Redesigning a minibinder against RidA, edit by edit

The target is the bacterial enamine deaminase RidA.

Target sequence: MAKRKVIDPGWQWDDKIPLAQAVKVGEVLYISGQIALDPSGALVGADDMKAQSQRVFGNIEAILRMAGGTLENVVKITAYLTDMSRYGEYNEVRGKFLKDHRPASTTVQVLALAFPGLLVEVEAVAHL

Starting binder sequence: DLTPKTYYFEHNGEDGSVTFTRDENGKAISAILRYEGKDYEFEFDDEPLTAYEIVTFVLDEIDR

Folding the sequences together gives this model.
Amino acid sequence: MAKRKVIDPGWQWDDKIPLAQAVKVGEVLYISGQIALDPSGALVGADDMKAQSQRVFGNIEAILRMAGGTLENVVKITAYLTDMSRYGEYNEVRGKFLKDHRPASTTVQVLALAFPGLLVEVEAVAHL
Amino acid sequence: DLTPKTYYFEHNGEDGSVTFTRDENGKAISAILRYEGKDYEFEFDDEPLTAYEIVTFVLDEIDR
């Protein structure tokens, strides 16, 4: 059975939530959906899709850094937006982080995310 | 205290760790990062660094 490791960047806001920010199984890293919260749990970029997207991808990079990887290791992303009319703003930020890297991708609209004010959530799978 | 004392990371194929010392209220007061046989010590007075912040600081200096 492949060895299971929790990857925990040490953020404060999730201390009471029964989840891991990421789980590594063998060489595969499953990254929990990242949202636009800073380590203390404060919303970054109220009503600002670009600022929220930048925080989300920054959080993904932080998790990857703990696991010894980079965004180049990401093979799949799934994005959940509360308003698809703001897709262009999200995609501009995604492009800045991914550069020439092209993971498999899904983007969908949802009615709401877990906390008030969230516009975007992104989960990822990486191969380290 | 239910908060993890030790956090683990990998860099260049090598494992490392960050171990926190916390006060009676669970607030981090110091940390030691251990990587490739060296210790990097941190002391906090107000706002402690997260494990990620410590790892990034040390690894960026090492890779410099």

All structures and binding changes described here are computed predictions, and none has been checked by measurement.

1. The first edit is tyrosine 52 to histidine, in the binder's first helix. Tyr52 packs against the target's Pro9, Ala62, Arg65 and Met66, and its backbone hydrogen-bonds to that of Pro9. The model predicts improved binding, and the edit is kept. His52 makes the same contacts, so a smaller ring can apparently serve here, though the contacts do not explain the gain.

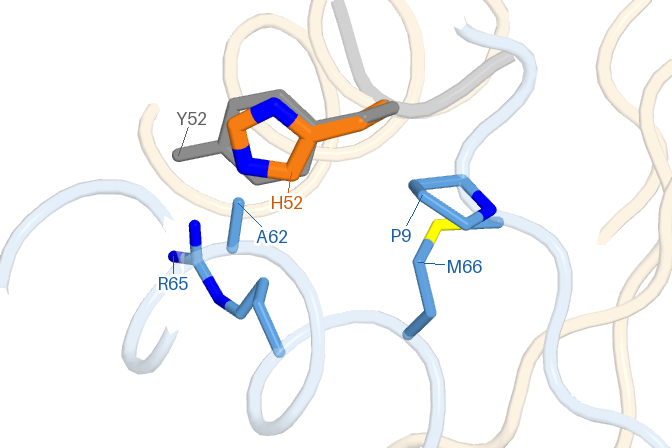
Tyrosine 52 to histidine, with the old side chain gray, the new one orange, and the target's Pro9, Ala62, Arg65 and Met66 blue. The close-ups each come from a single predicted structure, whose polar contacts are dashed; the text counts only contacts that most of the models share.

2. This step combines aspartate 15 to tyrosine, valine 55 to glutamate and threonine 56 to aspartate. Asp15, in the second strand, grazes the target's Lys5; in the helix, Val55 packs against target Met66 and Thr56 hydrogen-bonds to target Arg65. With these edits, the complex is expected to form far less readily, so they are dropped. The model finds no reliable pose. A charge placed against the nonpolar Met66 is a plausible cause, but no edit is tested alone.

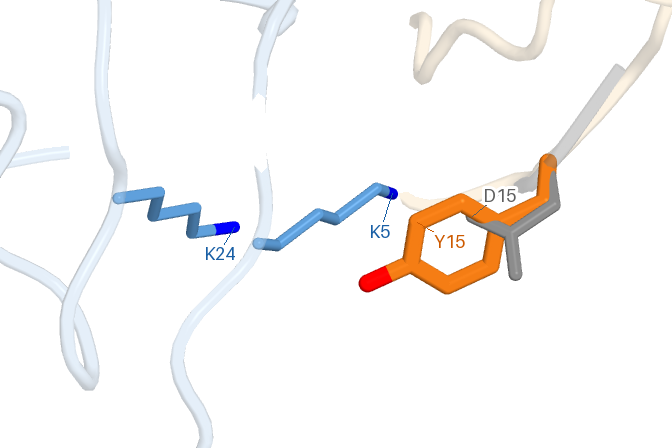
Aspartate 15 to tyrosine, overlaid on the earlier design's pose, with target Lys5 and Lys24.

3. Next come tyrosine 8 to aspartate, arginine 22 to tyrosine and threonine 56 to serine. Tyr8, in the first strand, brushes target Met66, Arg22 has no lasting target contact, and Thr56 hydrogen-bonds to target Arg65. In the model, this mutant should bind more avidly than the best design so far, and all three edits stay. The binder's Asp8 lightly touches target Lys5 and Met66, Tyr22 makes no steady contact, and Ser56 only grazes Arg65. An acid near Lys5 may help, although the credit cannot be divided.

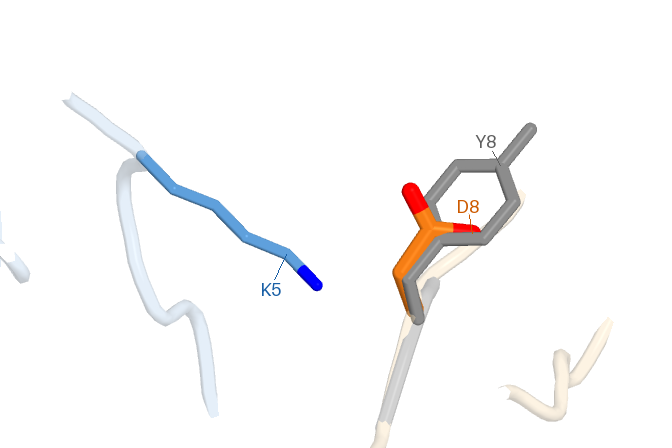
Tyrosine 8 to aspartate, with target Lys5.

4. The edit is phenylalanine 9 to isoleucine, in the first strand, where Phe9 rests against target Met66. The variant is predicted to bind far less tightly than the best design so far and is discarded. It has no dependable pose. Methionine packs well against aromatic faces, and a branched side chain probably cannot reproduce that fit, even though it is also hydrophobic.

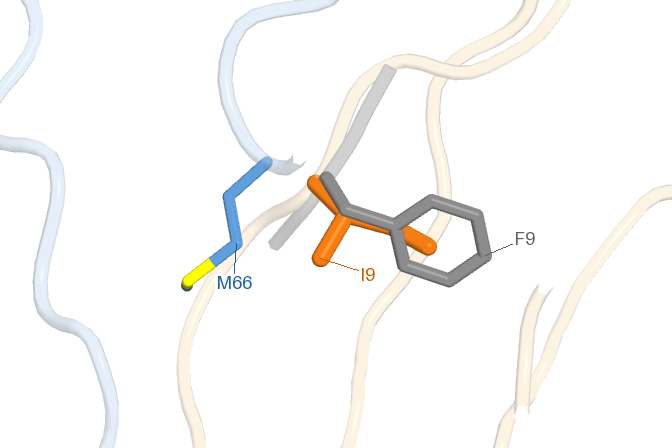
Phenylalanine 9 to isoleucine, with target Met66.

5. One position along the strand, the edit is glutamate 10 to threonine. Glu10 forms a salt bridge with target Lys24 and backbone hydrogen bonds with target Met66 and Gly68. The edit leaves predicted binding about unchanged and is not adopted. Thr10 loses the salt bridge but keeps the backbone bonds, suggesting that the charge pair adds little.

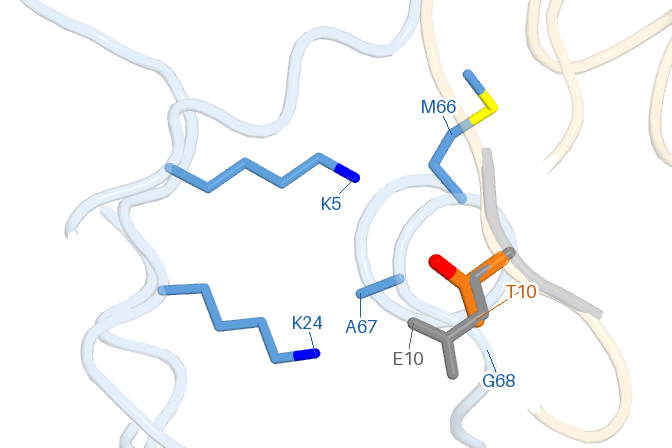
Glutamate 10 to threonine, with target Lys5, Lys24, Met66, Ala67 and Gly68.

6. This step joins phenylalanine 9 to isoleucine, histidine 52 to glutamine and serine 56 to tyrosine. On the target, Phe9 contacts Met66, His52 lies against Pro9, Ala62, Arg65 and Met66, and Ser56 brushes Arg65. The model returns severely impaired binding, and the edits are set aside. No convincing pose emerges. Ile9 alone has that effect in step 4, so this result says little about Gln52 or Tyr56.

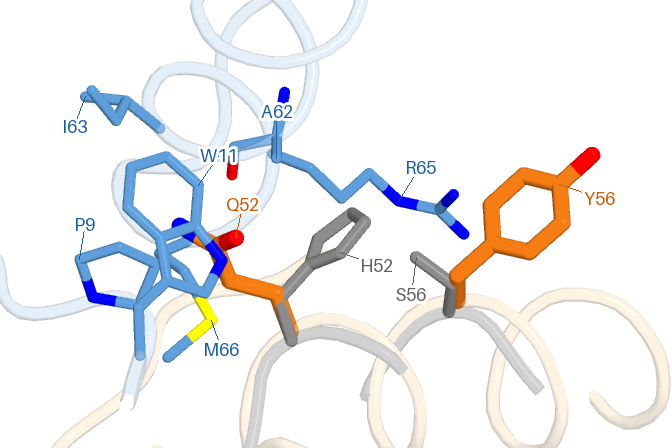
Histidine 52 to glutamine and serine 56 to tyrosine, overlaid on the earlier pose, with target residues including Pro9, Trp11, Arg65 and Met66.

7. The edits are leucine 49 to valine and histidine 52 to tyrosine. Leu49, in the loop before the helix, has no steady target contact, while His52 sits against target Pro9, Ala62, Arg65 and Met66. With both edits, the complex is predicted to form more readily, and both are carried forward. Val49 grazes target Gln12, and Tyr52 keeps the histidine's contacts. Nearby, the binder's Thr50 now packs against target Gly10, Ala51 gains a backbone hydrogen bond with Pro9, and Ser56 hydrogen-bonds to Arg65. The loop and helix may simply be better seated. Since step 1 favors histidine, the better ring may depend on its surroundings, or Val49 may supply the gain.

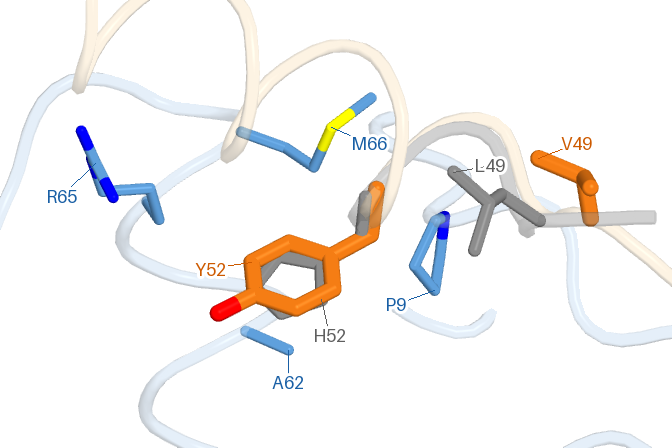
Histidine 52 to tyrosine and leucine 49 to valine, with target Pro9, Ala62, Arg65 and Met66.

8. Glutamate 10 to threonine is tried in this new background, where Glu10 still pairs with target Lys24 and bonds to the backbone of Met66 and Gly68. The mutant is expected to bind about as avidly as the best design so far, and Glu10 remains. Again only the salt bridge disappears, perhaps at little cost because water competes well for such charges.

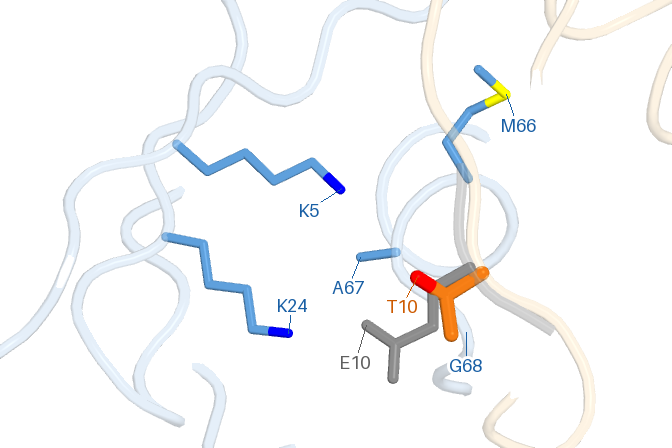
Glutamate 10 to threonine, beside target Lys5, Lys24 and Met66 through Gly68.

9. This step makes three edits: aspartate 15 to glycine, threonine 50 to valine and tyrosine 52 to leucine. On the target, Asp15 brushes Lys5, Thr50 packs against Gly10, Trp11 and Pro39, and Tyr52 spans Pro9, Ala62, Arg65 and Met66. The variant should, by prediction, bind much less tightly than the best design so far, and it is dropped. The model cannot place it with confidence. Losing the ring at 52, losing the hydroxyl at 50 or loosening a strand with glycine could each be responsible.

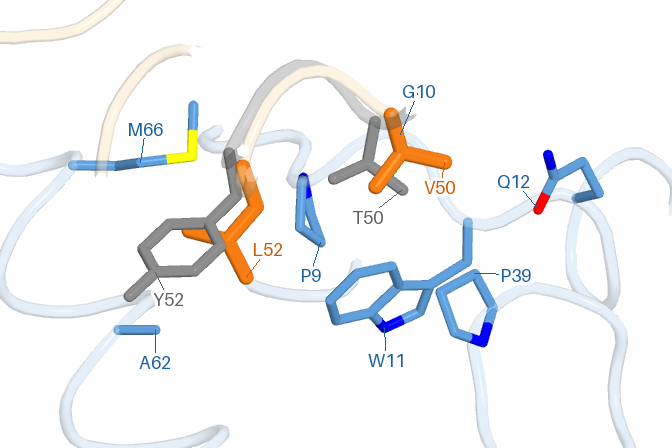
Tyrosine 52 to leucine and threonine 50 to valine, with target residues including Pro9, Gly10, Trp11, Pro39 and Met66.

10. The edit is aspartate 46 to asparagine, at a loop position with no lasting target contact. It leaves computed binding essentially unchanged and is not kept. Asn46 makes no steady contact either, so the charge here appears to matter little.

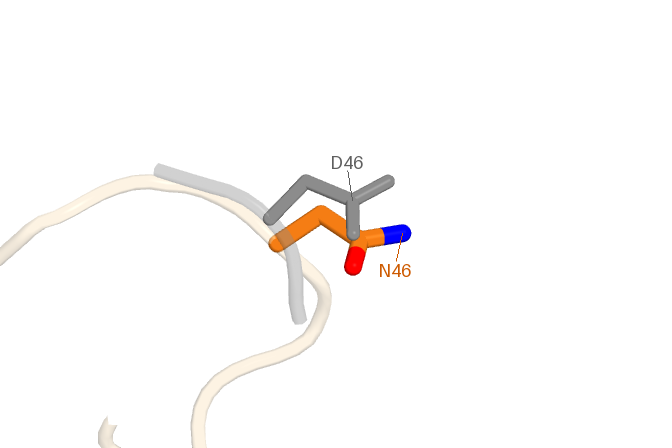
Aspartate 46 to asparagine, with no target residue close enough to draw.

11. In the third strand, the edit is isoleucine 29 to valine; Ile29 does not engage the target. The model reports practically unaltered binding, so Ile29 stays. Val29 is also off the interface, and as another branched residue suited to strands, it probably preserves the fold.

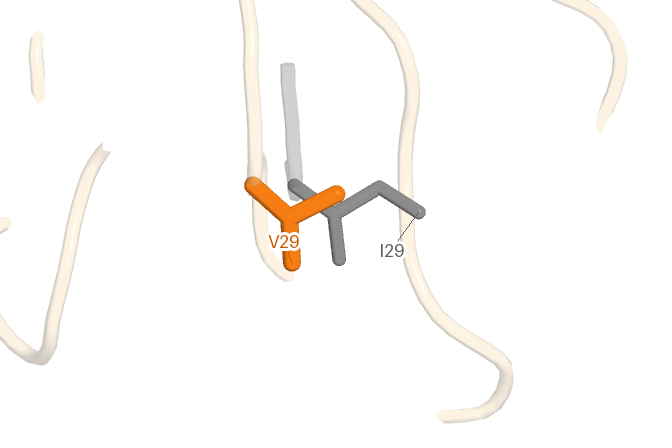
Isoleucine 29 to valine, with no target residue in drawing range.

12. This step combines aspartate 1 to serine, glutamate 10 to threonine and glutamate 53 to aspartate. Asp1, at the chain's start, and Glu53, in the helix, have no steady target contacts; Glu10 has its salt bridge to target Lys24 and backbone bonds to Met66 and Gly68. With these edits, the complex is expected to form more readily, and all are kept. Thr10 retains only the backbone bonds, while Ser1 and Asp53 gain no contacts. Because Thr10 alone is neutral in steps 5 and 8, the gain probably involves the other edits, in a way the contacts do not reveal.

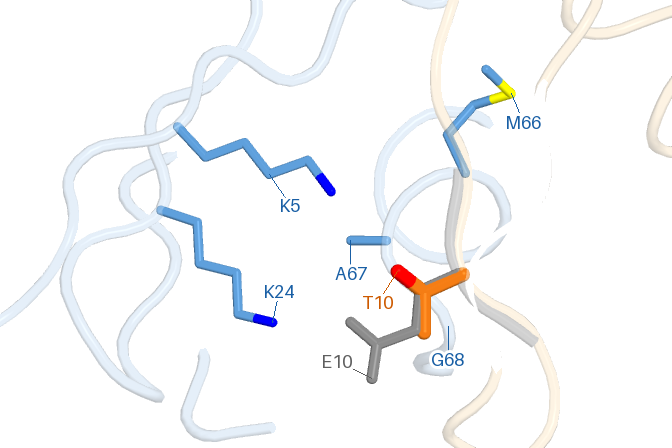
Glutamate 10 to threonine, shown with target Lys5, Lys24, Met66, Ala67 and Gly68.

13. The edits are lysine 5 to arginine, phenylalanine 9 to methionine and serine 56 to valine. The binder's Lys5, in the first strand, grazes target Asp8, Phe9 packs against target Met66, and Ser56 hydrogen-bonds to target Arg65. The mutant is predicted to bind far less avidly than the best design so far and is rejected. Arg5 forms salt bridges with the target's Asp8 and Asp15, and the binder's Leu59 meets Arg65. However, Met9 only brushes Met66, Val56 cannot make the hydroxyl's hydrogen bond, and Thr50 loses target Trp11. The new charge pairs apparently cannot offset these losses, though no single edit can be blamed.

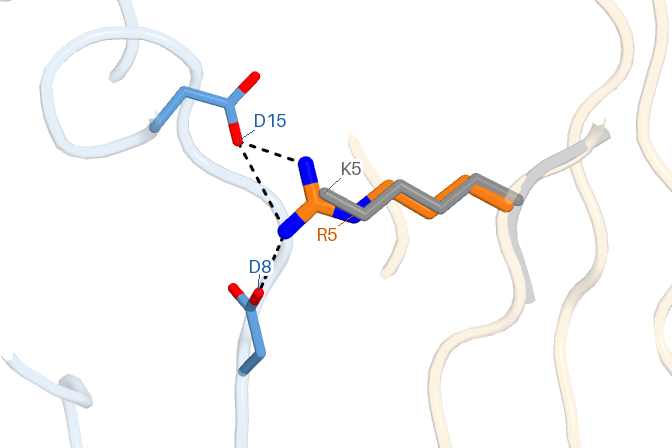
Lysine 5 to arginine, with the target's Asp8 and Asp15.

14. Three first-strand edits come together: aspartate 8 to alanine, phenylalanine 9 to isoleucine and threonine 10 to serine. The binder's Asp8 packs against target Lys5, Phe9 against Met66, and Thr10 bonds to the backbone of Met66 and Gly68. The variant is expected to bind much less tightly than the best design so far and is not retained. It lacks a trustworthy pose. Ile9 is again the likely cause, leaving the effects of Ala8 and Ser10 unresolved.

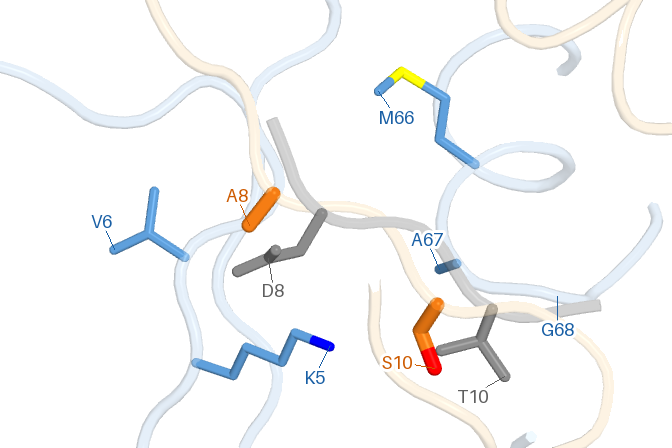
Threonine 10 to serine and aspartate 8 to alanine, with target Lys5, Val6 and Met66 through Gly68.

15. The edit is tyrosine 7 to aspartate, in the first strand, where Tyr7 lies against the target's Asp8 and Gly10. It greatly weakens predicted binding, so Tyr7 stays. Asp7 brings a negative charge close to target Asp8. Repulsion and the loss of the ring's packing probably both contribute.

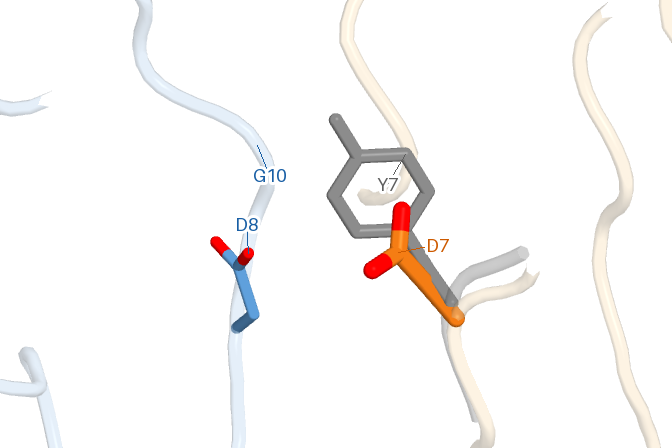
Tyrosine 7 to aspartate, with the target's Asp8 and Gly10.

16. In the second strand, the edit is phenylalanine 20 to leucine; Phe20 has no steady target contact. The model indicates improved binding, and the edit is adopted. Leu20 stays off the interface too, but the binder's Gly26, in a loop, gains a backbone hydrogen bond to target Gln12. Repacking within the binder may shift that loop toward the target.

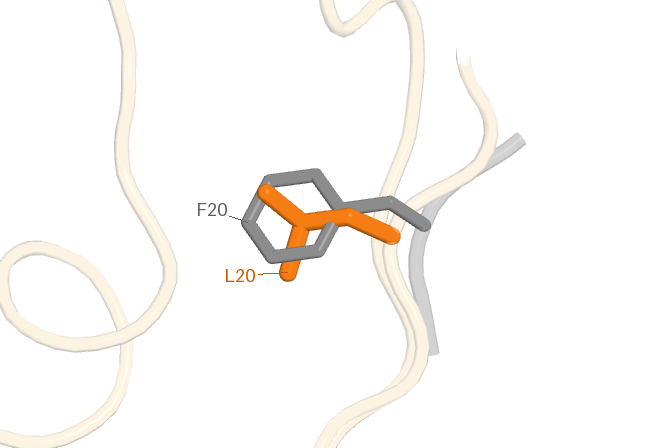
Phenylalanine 20 to leucine, with no target residue near enough to show.

17. The edit is phenylalanine 9 to tryptophan, at the position packed against target Met66. With this edit, the complex is predicted to form far less readily, and Phe9 is retained. Trp9 still packs against Met66, and the binder's Leu59 now contacts target Arg65, so the contacts do not explain the loss. Given the isoleucine result, the site may need phenylalanine's particular size and shape.

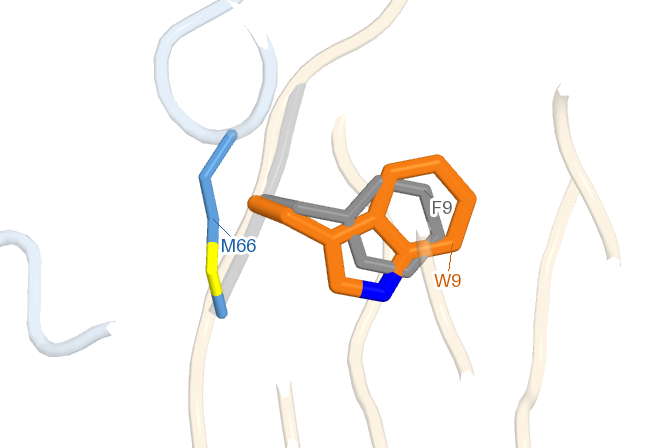
Phenylalanine 9 to tryptophan, with target Met66.

18. The edits are tyrosine 7 to phenylalanine and alanine 51 to arginine. Tyr7 packs against the target's Asp8 and Gly10, and Ala51, in the helix, lightly touches target Pro9 and Gly10. In the model, the mutant should bind far less avidly than the best design so far, and it is discarded. No reliable pose is found. Arginine may be too bulky so close to the target's loop, or the tyrosine hydroxyl may matter; this step cannot separate the two.

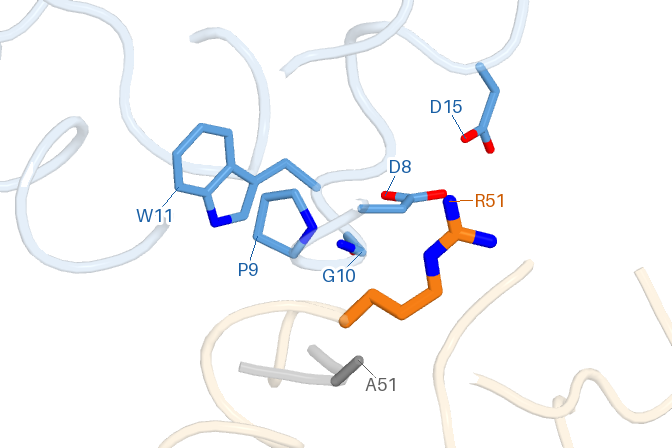
Alanine 51 to arginine, overlaid on the earlier pose, with the target's Asp8, Pro9, Gly10, Trp11 and Asp15.

The best design overall is the one from step 16, predicted to bind far better than the start, with a confidently modelled interface. It carries Ser1, Asp8, Thr10, Leu20, Tyr22, Val49, Asp53 and Ser56.

Final binder sequence: SLTPKTYDFTHNGEDGSVTLTYDENGKAISAILRYEGKDYEFEFDDEPVTAYDIVSFVLDEIDR

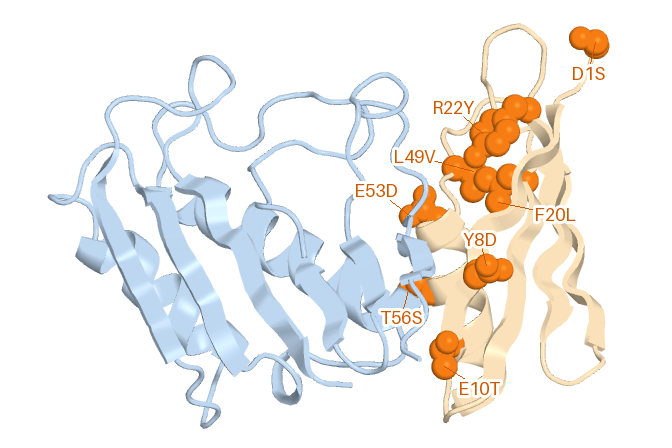
The final complex, with the target pale blue, the binder pale orange and side chains that differ from the start as orange spheres.

The predictions favor a binder that surrounds the target's Met66 with Phe9, Tyr52 and Val55. Position 9 is the most clearly selective, preferring phenylalanine to both isoleucine and tryptophan. Position 52, which also reaches target Pro9, Ala62 and Arg65, accepts tyrosine or histidine. Position 10 bonds to target Met66 and Gly68 through its backbone, so glutamate and threonine both serve.

Along the target's loop, the favored design lays Tyr7 against Asp8 and Gly10, and Thr50 against Gly10, Trp11 and Pro39, while its Gly26 backbone bonds to Gln12. Polar partners complete the interface: the binder's Ser56 and Asp60 meet target Arg65, its Lys5 pairs with target Asp8, and its Asp8 rests against target Lys5. Edits off the interface, such as Leu20, can also improve predicted binding.

The predictions argue most directly against replacing Phe9 or placing an acid at position 7. Because the evidence comes from combined edits, they argue more tentatively against a charge at 55, bulk at 51, losing the ring at 52, or trading packing for extra salt bridges.